Designing a minibinder against a DUF4145 protein

The target is a DUF4145 domain-containing protein from Gammaproteobacteria, and the sequence used here may be just one domain of it.

Target sequence: MALDPRHLSLEKLVPPAPLPHVSRKSLARVTDPLPVPTTCHCCGNPVRLINNKLIYGTEYGEWPYAYRCTGCAAYVGLHPNTDIPLGTLADAPLRAARKRSKEAFVKATRLLHIKERKRSYQWLANAMNIPKSECHFAWFDLDLCRRAERVCTEVVKQKGPL

The starting binder has 82 residues and meets the target through two helices.

Starting sequence: MKKRERLEILLDYLEEKAFDMQWTLEMVQEVYQEYQENRGDPEKGREYLRVLEENFRYHLRDAEKFIEASVEFIRRIIKESQ

A model of the two together, with the target as the first chain:
């Protein structure tokens, strides 16, 4: 697991606008941090850090910020009190695919009687043949969402109540 | 962006969080059931405590904050509609 090196820095952290701060304590809680996005992988336009009122019409949550594409509707939130994105930018189809595949995943883990989230994600990473460190639904592209859904649906078909 | 579209985006997010909370509850309940059925087995006791600590530390506290933020957001929407 990797951490953002700024959690150990002695220099004062300068938050990127419009963030009010970046907390070393919060940086230390994020494992395997993704880089700050600058270019939208969906359309190639620049990405900007914004207040999420531009998405929801009013501020939502304790940390109301997001990275948003300037050319399309793709966006992603941030880990609280940090500038670290929660995942990669996603438009509505990708967000729907991530939701659908995660639902299949949870149903599969229930049928497999996996009782711990870490073990659930380890199982999924193995079944998908990817590293555990990359096994985050908020990071998945459409191909990985389909792969996750496929392996999880196969479990449901084999172990479902019918 | 129109008000309806904004609410649909939030609803989709709320549904995702409710699903995560249900998953958390199911895991805790299943492990508690197993612990209850195996009283006296220290490994089952340790497993139950580990599951509780993970869920309280990372998931249930985040769920509480999520609910508070969602309630406040809905209150603002209602006020703006009057």
């Amino acid at each position: 697991m990797a951490l953002d090196p700024r959690h150990l820095s002695l220099e004062k952290l300068v938050p990127p606008a419009p963030l009010p701060h970046v907390s070393r304590k919060s940086l230390a809680r994020v494992t395997d941090p993704l880089p700050v996005p600058t270019t939208c992988h969906c359309c190639g336009n620049p990405v900007r850090l914004i207040n999420n009122k531009l998405i929801y019409g009013t501020e939502y949550g304790e940390w109301p910020y997001a990275y948003r594409c300037t050319g399309c509707a793709a966006y992603v939130g941030l880990h609280p009190n940090t500038d670290i994105p929660l995942g990669t930018l996603a438009d509505a189809p990708l967000r729907a695919a991530r939701k659908r595949s995660k639902e299949a995943f949870v149903k599969a883990t229930r049928l497999l009687h996996i009782k711990e989230r870490k073990r659930s994600y380890q199982w999924l990473a193995n079944a998908m043949n990817i590293p555990k460190s990359e096994c985050h639904f908020a990071w998945f592209d459409l191909d990985l969402c389909r792969r996750a859904e496929r392996v999880c649906t196969e479990v449901v078909k084999q172990k479902g109540p019918l | 962006m129109k008000k309806r579209e904004r609410l649909e985006i939030l609803l989709d997010y709320l549904e995702e969080k409710a699903f995560d909370m249900q998953w958390t509850l199911e895991m805790v309940q299943e492990v508690y059931q197993e612990y209850q059925e195996n009283r006296g087995d220290p490994e089952k006791g340790r497993e139950y405590l580990r599951v509780l600590e993970e869920n309280f530390r990372y998931h249930l506290r985040d769920a509480e904050k999520f609910i508070e933020a969602s309630v406040e957001f809905i209150r603002r929407i209602i006020k703006e509609s009057q």

The target's site combines a helical surface rich in charged residues (K99, K102, E103, R110, R117) with loops around T58 to G61 and H113 to E116. Every structure and outcome below is computed, with nothing measured in the lab. Each candidate makes substitutions in the working design, the best binder so far, and is compared with it.

Problem: Can you tell me whether E26V/E34M improves predicted affinity? On the binder's first helix, E26 forms a salt bridge with target R110, and E34 with target K115.

Solution: No, predicted affinity drops sharply, and the working design stays. The complex cannot be modelled reliably. Losing acidic partners for basic target residues is a plausible cause, though neither substitution can be blamed alone.

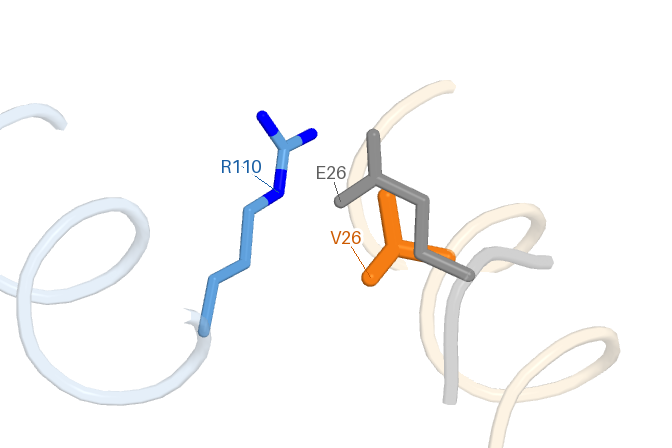
E26V beside target R110, with the old side chain gray, the new one orange and the target blue. Dashes in these pictures mark polar contacts in a single prediction; the text goes by what most predictions agree on, which may be fewer bonds.

Problem: Explain what Y13H/F19M does to modelled binding. In the first helix, Y13 rests against target Y60, and F19 against target E103 and V106.

Solution: It enhances modelled binding, and both substitutions are kept. H13 meets target Y56, while M19 retains the old contacts and adds target K102. Binder R6 and W23 gain hydrogen bonds to the target's Y56 backbone and T109, respectively. Flexible methionine may fit better than a rigid ring, but the credit belongs to the pair.

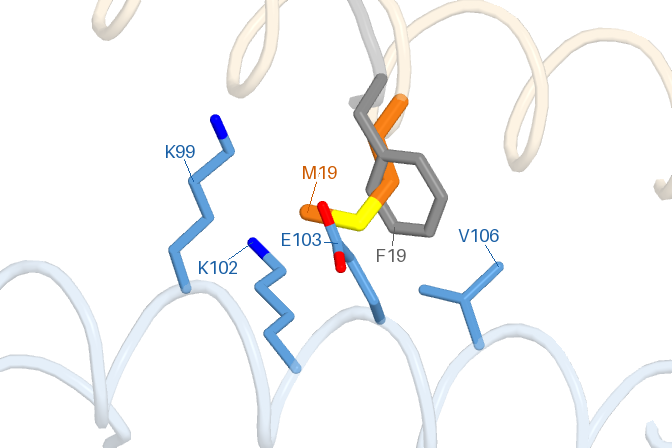
F19M with target K99, K102, E103 and V106.

Problem: Does E34K help or hurt predicted binding? Binder E34 lies against target K115 and forms a salt bridge with it.

Solution: It hurts in the prediction, so E34 stays. K34 still touches K115, but the salt bridge is gone, as is binder E30's hydrogen bond to target H113. Turning an attractive pair into neighbouring positive charges probably explains the loss.

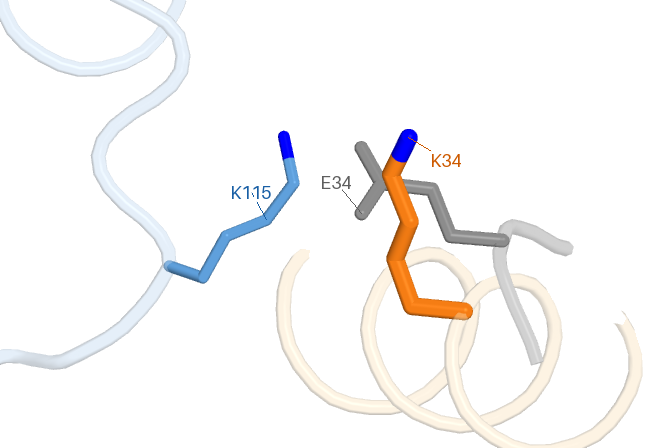
E34K beside target K115.

Problem: In your opinion, does R50E push predicted affinity up or down? R50, on the binder's second helix, makes a salt bridge with target E116.

Solution: Down, by the model's estimate, and R50 remains. E50 finds no lasting partner on the target, and binder E30 again loses target H113. An acid is presumably unwelcome near the negative E116.

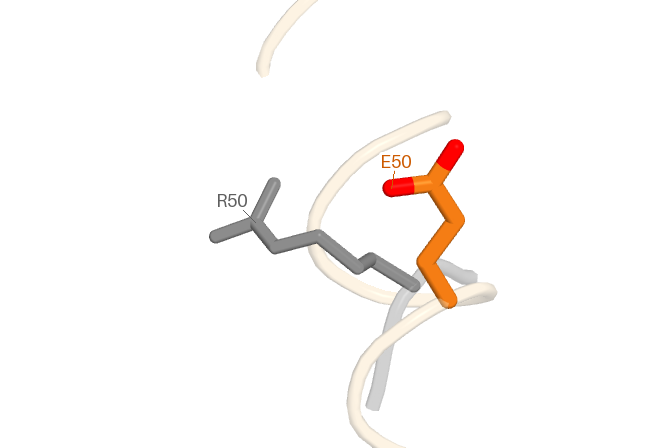
R50E, with the old binder overlaid on the new pose.

Problem: Does E26D cost us anything in predicted binding? Binder E26 leans on target R110 and pairs with its charge.

Solution: No, it gains predicted binding and joins the working design. D26 keeps both interactions, so the contacts do not explain the gain. A shorter acid might lose less freedom of movement on binding.

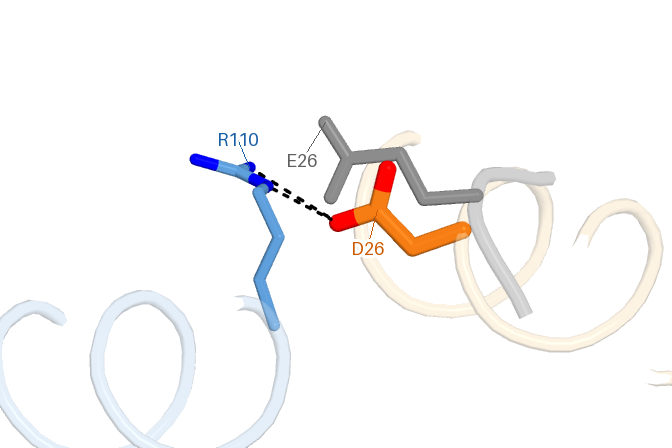
E26D beside target R110.

Problem: Does M19G improve computed affinity? Binder M19 lies across target K102, E103 and V106.

Solution: No, computed affinity drops, and M19 stays. Glycine makes no consistent contact, and binder L10, H13 and D26 also lose packing against the target. Removing the side chain likely leaves this patch uncovered, and glycine tends to loosen helices.

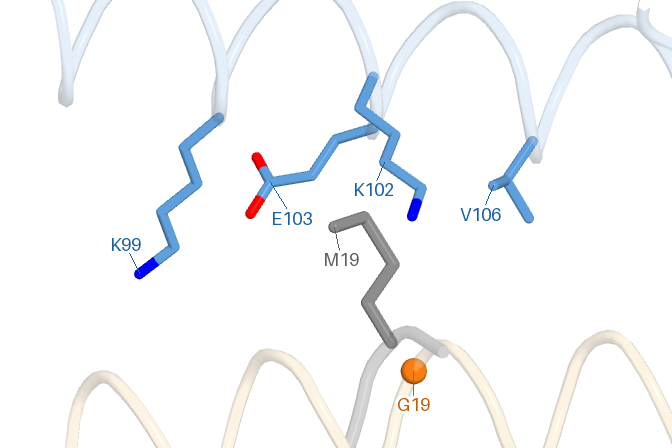
M19G with target K99, K102, E103 and V106.

Problem: Explain what L14V/V51I does to modelled binding. L14, in the first helix, has no regular target contact, while V51, in the second, only grazes target K115 and E116.

Solution: It enhances modelled binding, and both are carried forward. V14 remains out of contact, while I51 settles against target E116. Isoleucine's extra carbon may fill a small gap, although an indirect contribution from V14 cannot be excluded.

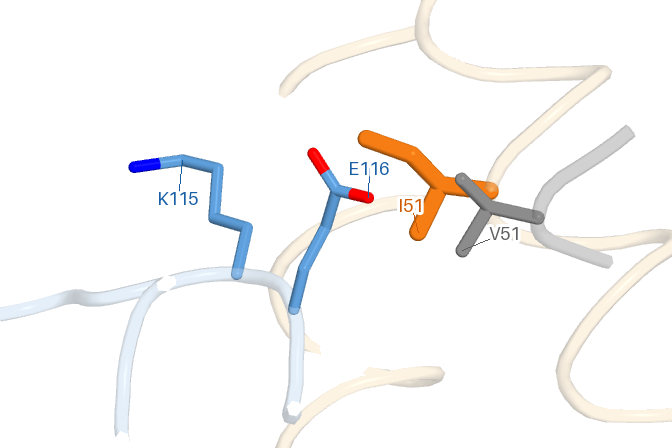
V51I with target K115 and E116.

Problem: Does D20E help or hurt in the model? D20, in the first helix, forms salt bridges with target K102 and R117, plus a backbone hydrogen bond to R117.

Solution: It hurts predicted binding, so D20 stays. E20 keeps all these interactions, leaving the decline unexplained by the contacts. Perhaps the longer side chain fits less comfortably.

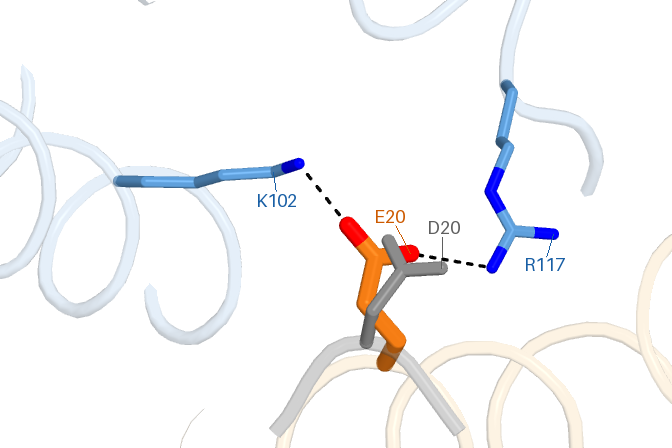
D20E with target K102 and R117.

Problem: Would you expect D12Y/D20P to push affinity up or down? In the first helix, D12 pairs with target K99, and D20 with target K102 and R117.

Solution: Far down, according to the prediction, and neither is kept. No dependable binding pose emerges. Both substitutions remove a negative charge, and proline usually disrupts a helix, so either or both could be responsible.

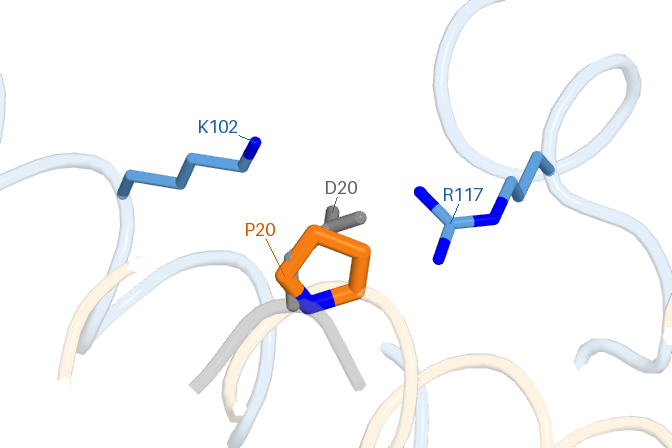
D20P with target K102 and R117, the variant overlaid on the earlier design's pose.

Problem: Does I51E cost us any modelled binding? Binder I51 sits against target E116.

Solution: Yes, much of the modelled binding is lost, and I51 remains. The model cannot place the binder with confidence. Glutamate probably brings repulsion from E116 to a spot that suits nonpolar side chains such as valine and isoleucine.

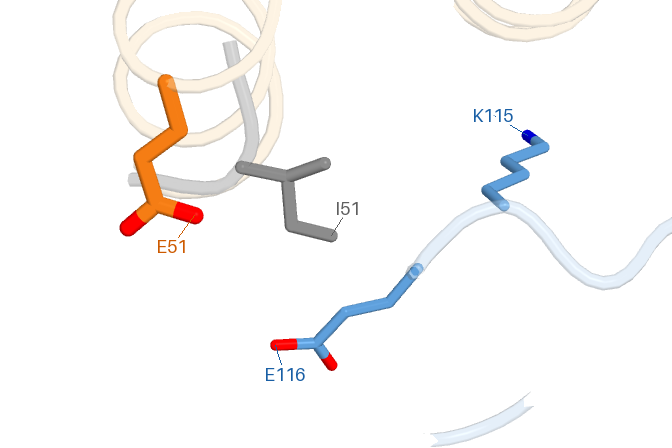
I51E with target K115 and E116.

Problem: Can you say whether D20N/V31I improves predicted affinity? Binder D20 bridges target K102 and R117, while V31, further along the first helix, touches target K115.

Solution: No, predicted affinity falls steeply, and the working design is unchanged. The pose becomes too uncertain to interpret. Asparagine has aspartate's size without its charge, and isoleucine might crowd K115, but their effects cannot be separated.

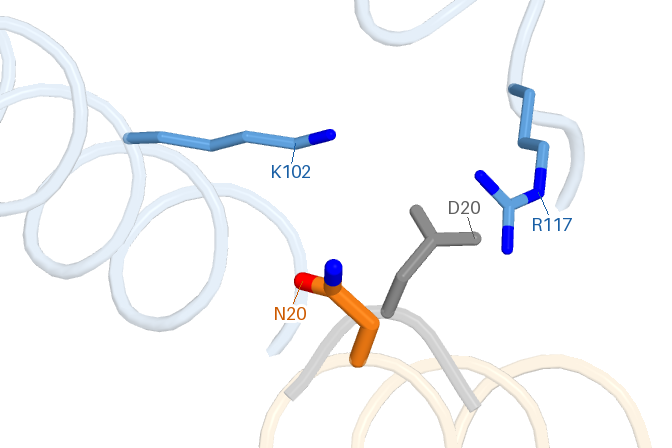
D20N with target K102 and R117, the variant overlaid on the earlier design's pose.

Problem: Explain what T24D does to computed binding. T24, in the first helix, hydrogen bonds to target R117.

Solution: It impairs computed binding, so T24 stays. D24 forms a salt bridge with R117, but binder D20 loses both its salt bridge and its backbone hydrogen bond to that arginine. The neighbouring acids may compete or repel each other, offsetting the new pairing.

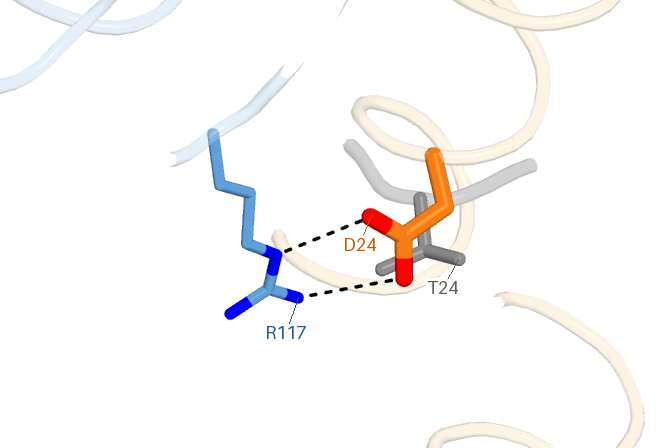
T24D beside target R117.

Problem: Does R76V help or hurt predicted affinity? R76, late in the second helix, rests against target T58.

Solution: It helps greatly in the prediction and enters the working design. V76 still meets T58. Elsewhere, binder E16 gains a salt bridge with target K102, L10 replaces I9 against target Y56, and M27 touches target R117. Compact valine may let the whole binder settle better. D20 loses its bonds to R117 here too, so those bonds appear dispensable.

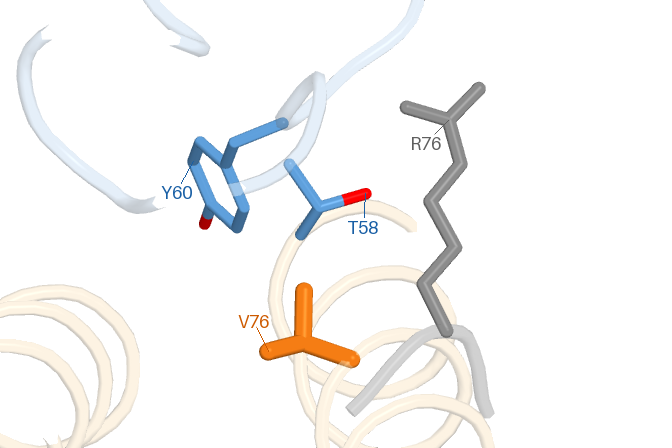
R76V with target T58 and Y60, the old binder overlaid on the new pose.

Problem: What is your view on whether A69R moves modelled affinity up or down? A69, in the second helix, just brushes target Y60.

Solution: Steeply down in the model, and A69 is retained. R69 reaches target G61 and binder D20 regains R117, but the binder's L10, E16 and W23 lose contacts with target Y56, K102 and T109, respectively. The bulky arginine seems to push the binder out of its improved seating.

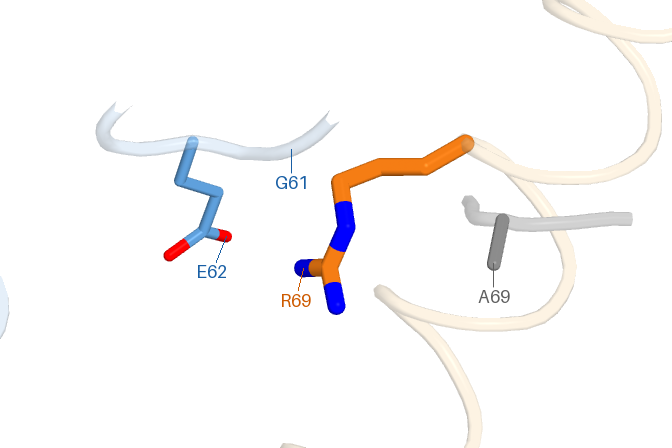
A69R with target G61 and E62, the old binder overlaid on the new pose.

Problem: Does M27R cost us anything in predicted binding? M27, in the first helix, lies along target K115, E116 and R117.

Solution: Yes, the predicted loss is large, so M27 stays. R27 touches only K115, and binder W23 loses contact with target R110 and R117. A positive charge among these basic residues likely disturbs packing that neutral methionine supports.

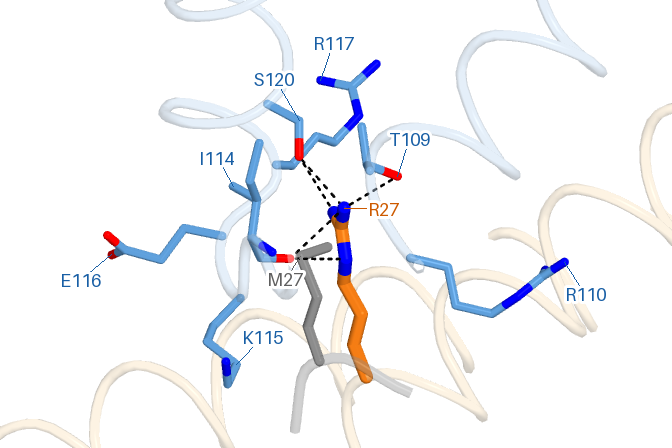
M27R with target T109, R110, I114, K115, E116, R117 and S120.

The best design overall carries Y13H/L14V/F19M/E26D/V51I/R76V. It is predicted to bind far better than the starting design, with a confidently modelled interface.

Final sequence: MKKRERLEILLDHVEEKAMDMQWTLDMVQEVYQEYQENRGDPEKGREYLRILEENFRYHLRDAEKFIEASVEFIRVIIKESQ

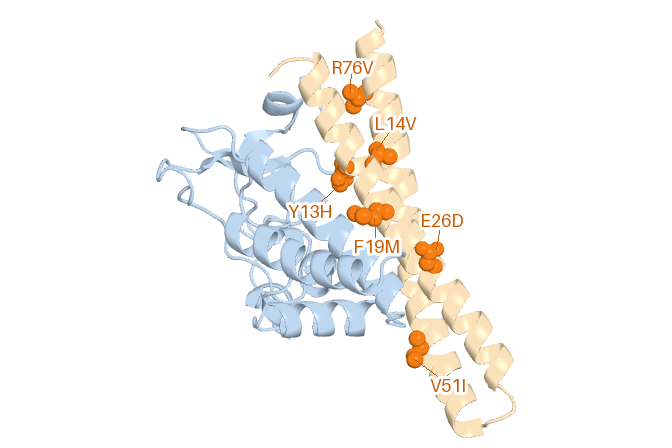
The final complex, with the target pale blue, the binder pale orange and the side chains that differ from the start as orange spheres.

The predictions favor a nonpolar centre surrounded by well-placed acids. Binder W23, though never varied, appears to be the anchor, nestling among target F105, V106, T109, R110, R117, S120 and Y121. Around it, the models favor methionine at binder positions 19 and 27, and a nonpolar side chain such as isoleucine at 51, against the target's K115 and E116.

The binder's acids face the target's positive charges: D12 and E15 at K99, E16 and D20 at K102, D26 and E30 at R110, and E34 at K115. Length matters too, with aspartate preferred to glutamate at both 20 and 26. Near the target's Y56 to G61 stretch, where binder R6, L10 and H13 also make contact, the predictions favor alanine at 69 and valine at 76 over arginine.

They argue against positive charges at binder positions 27 and 34, acids at 50 and 51 near target E116, glycine at 19, and an extra acid at 24, even one that forms a salt bridge of its own.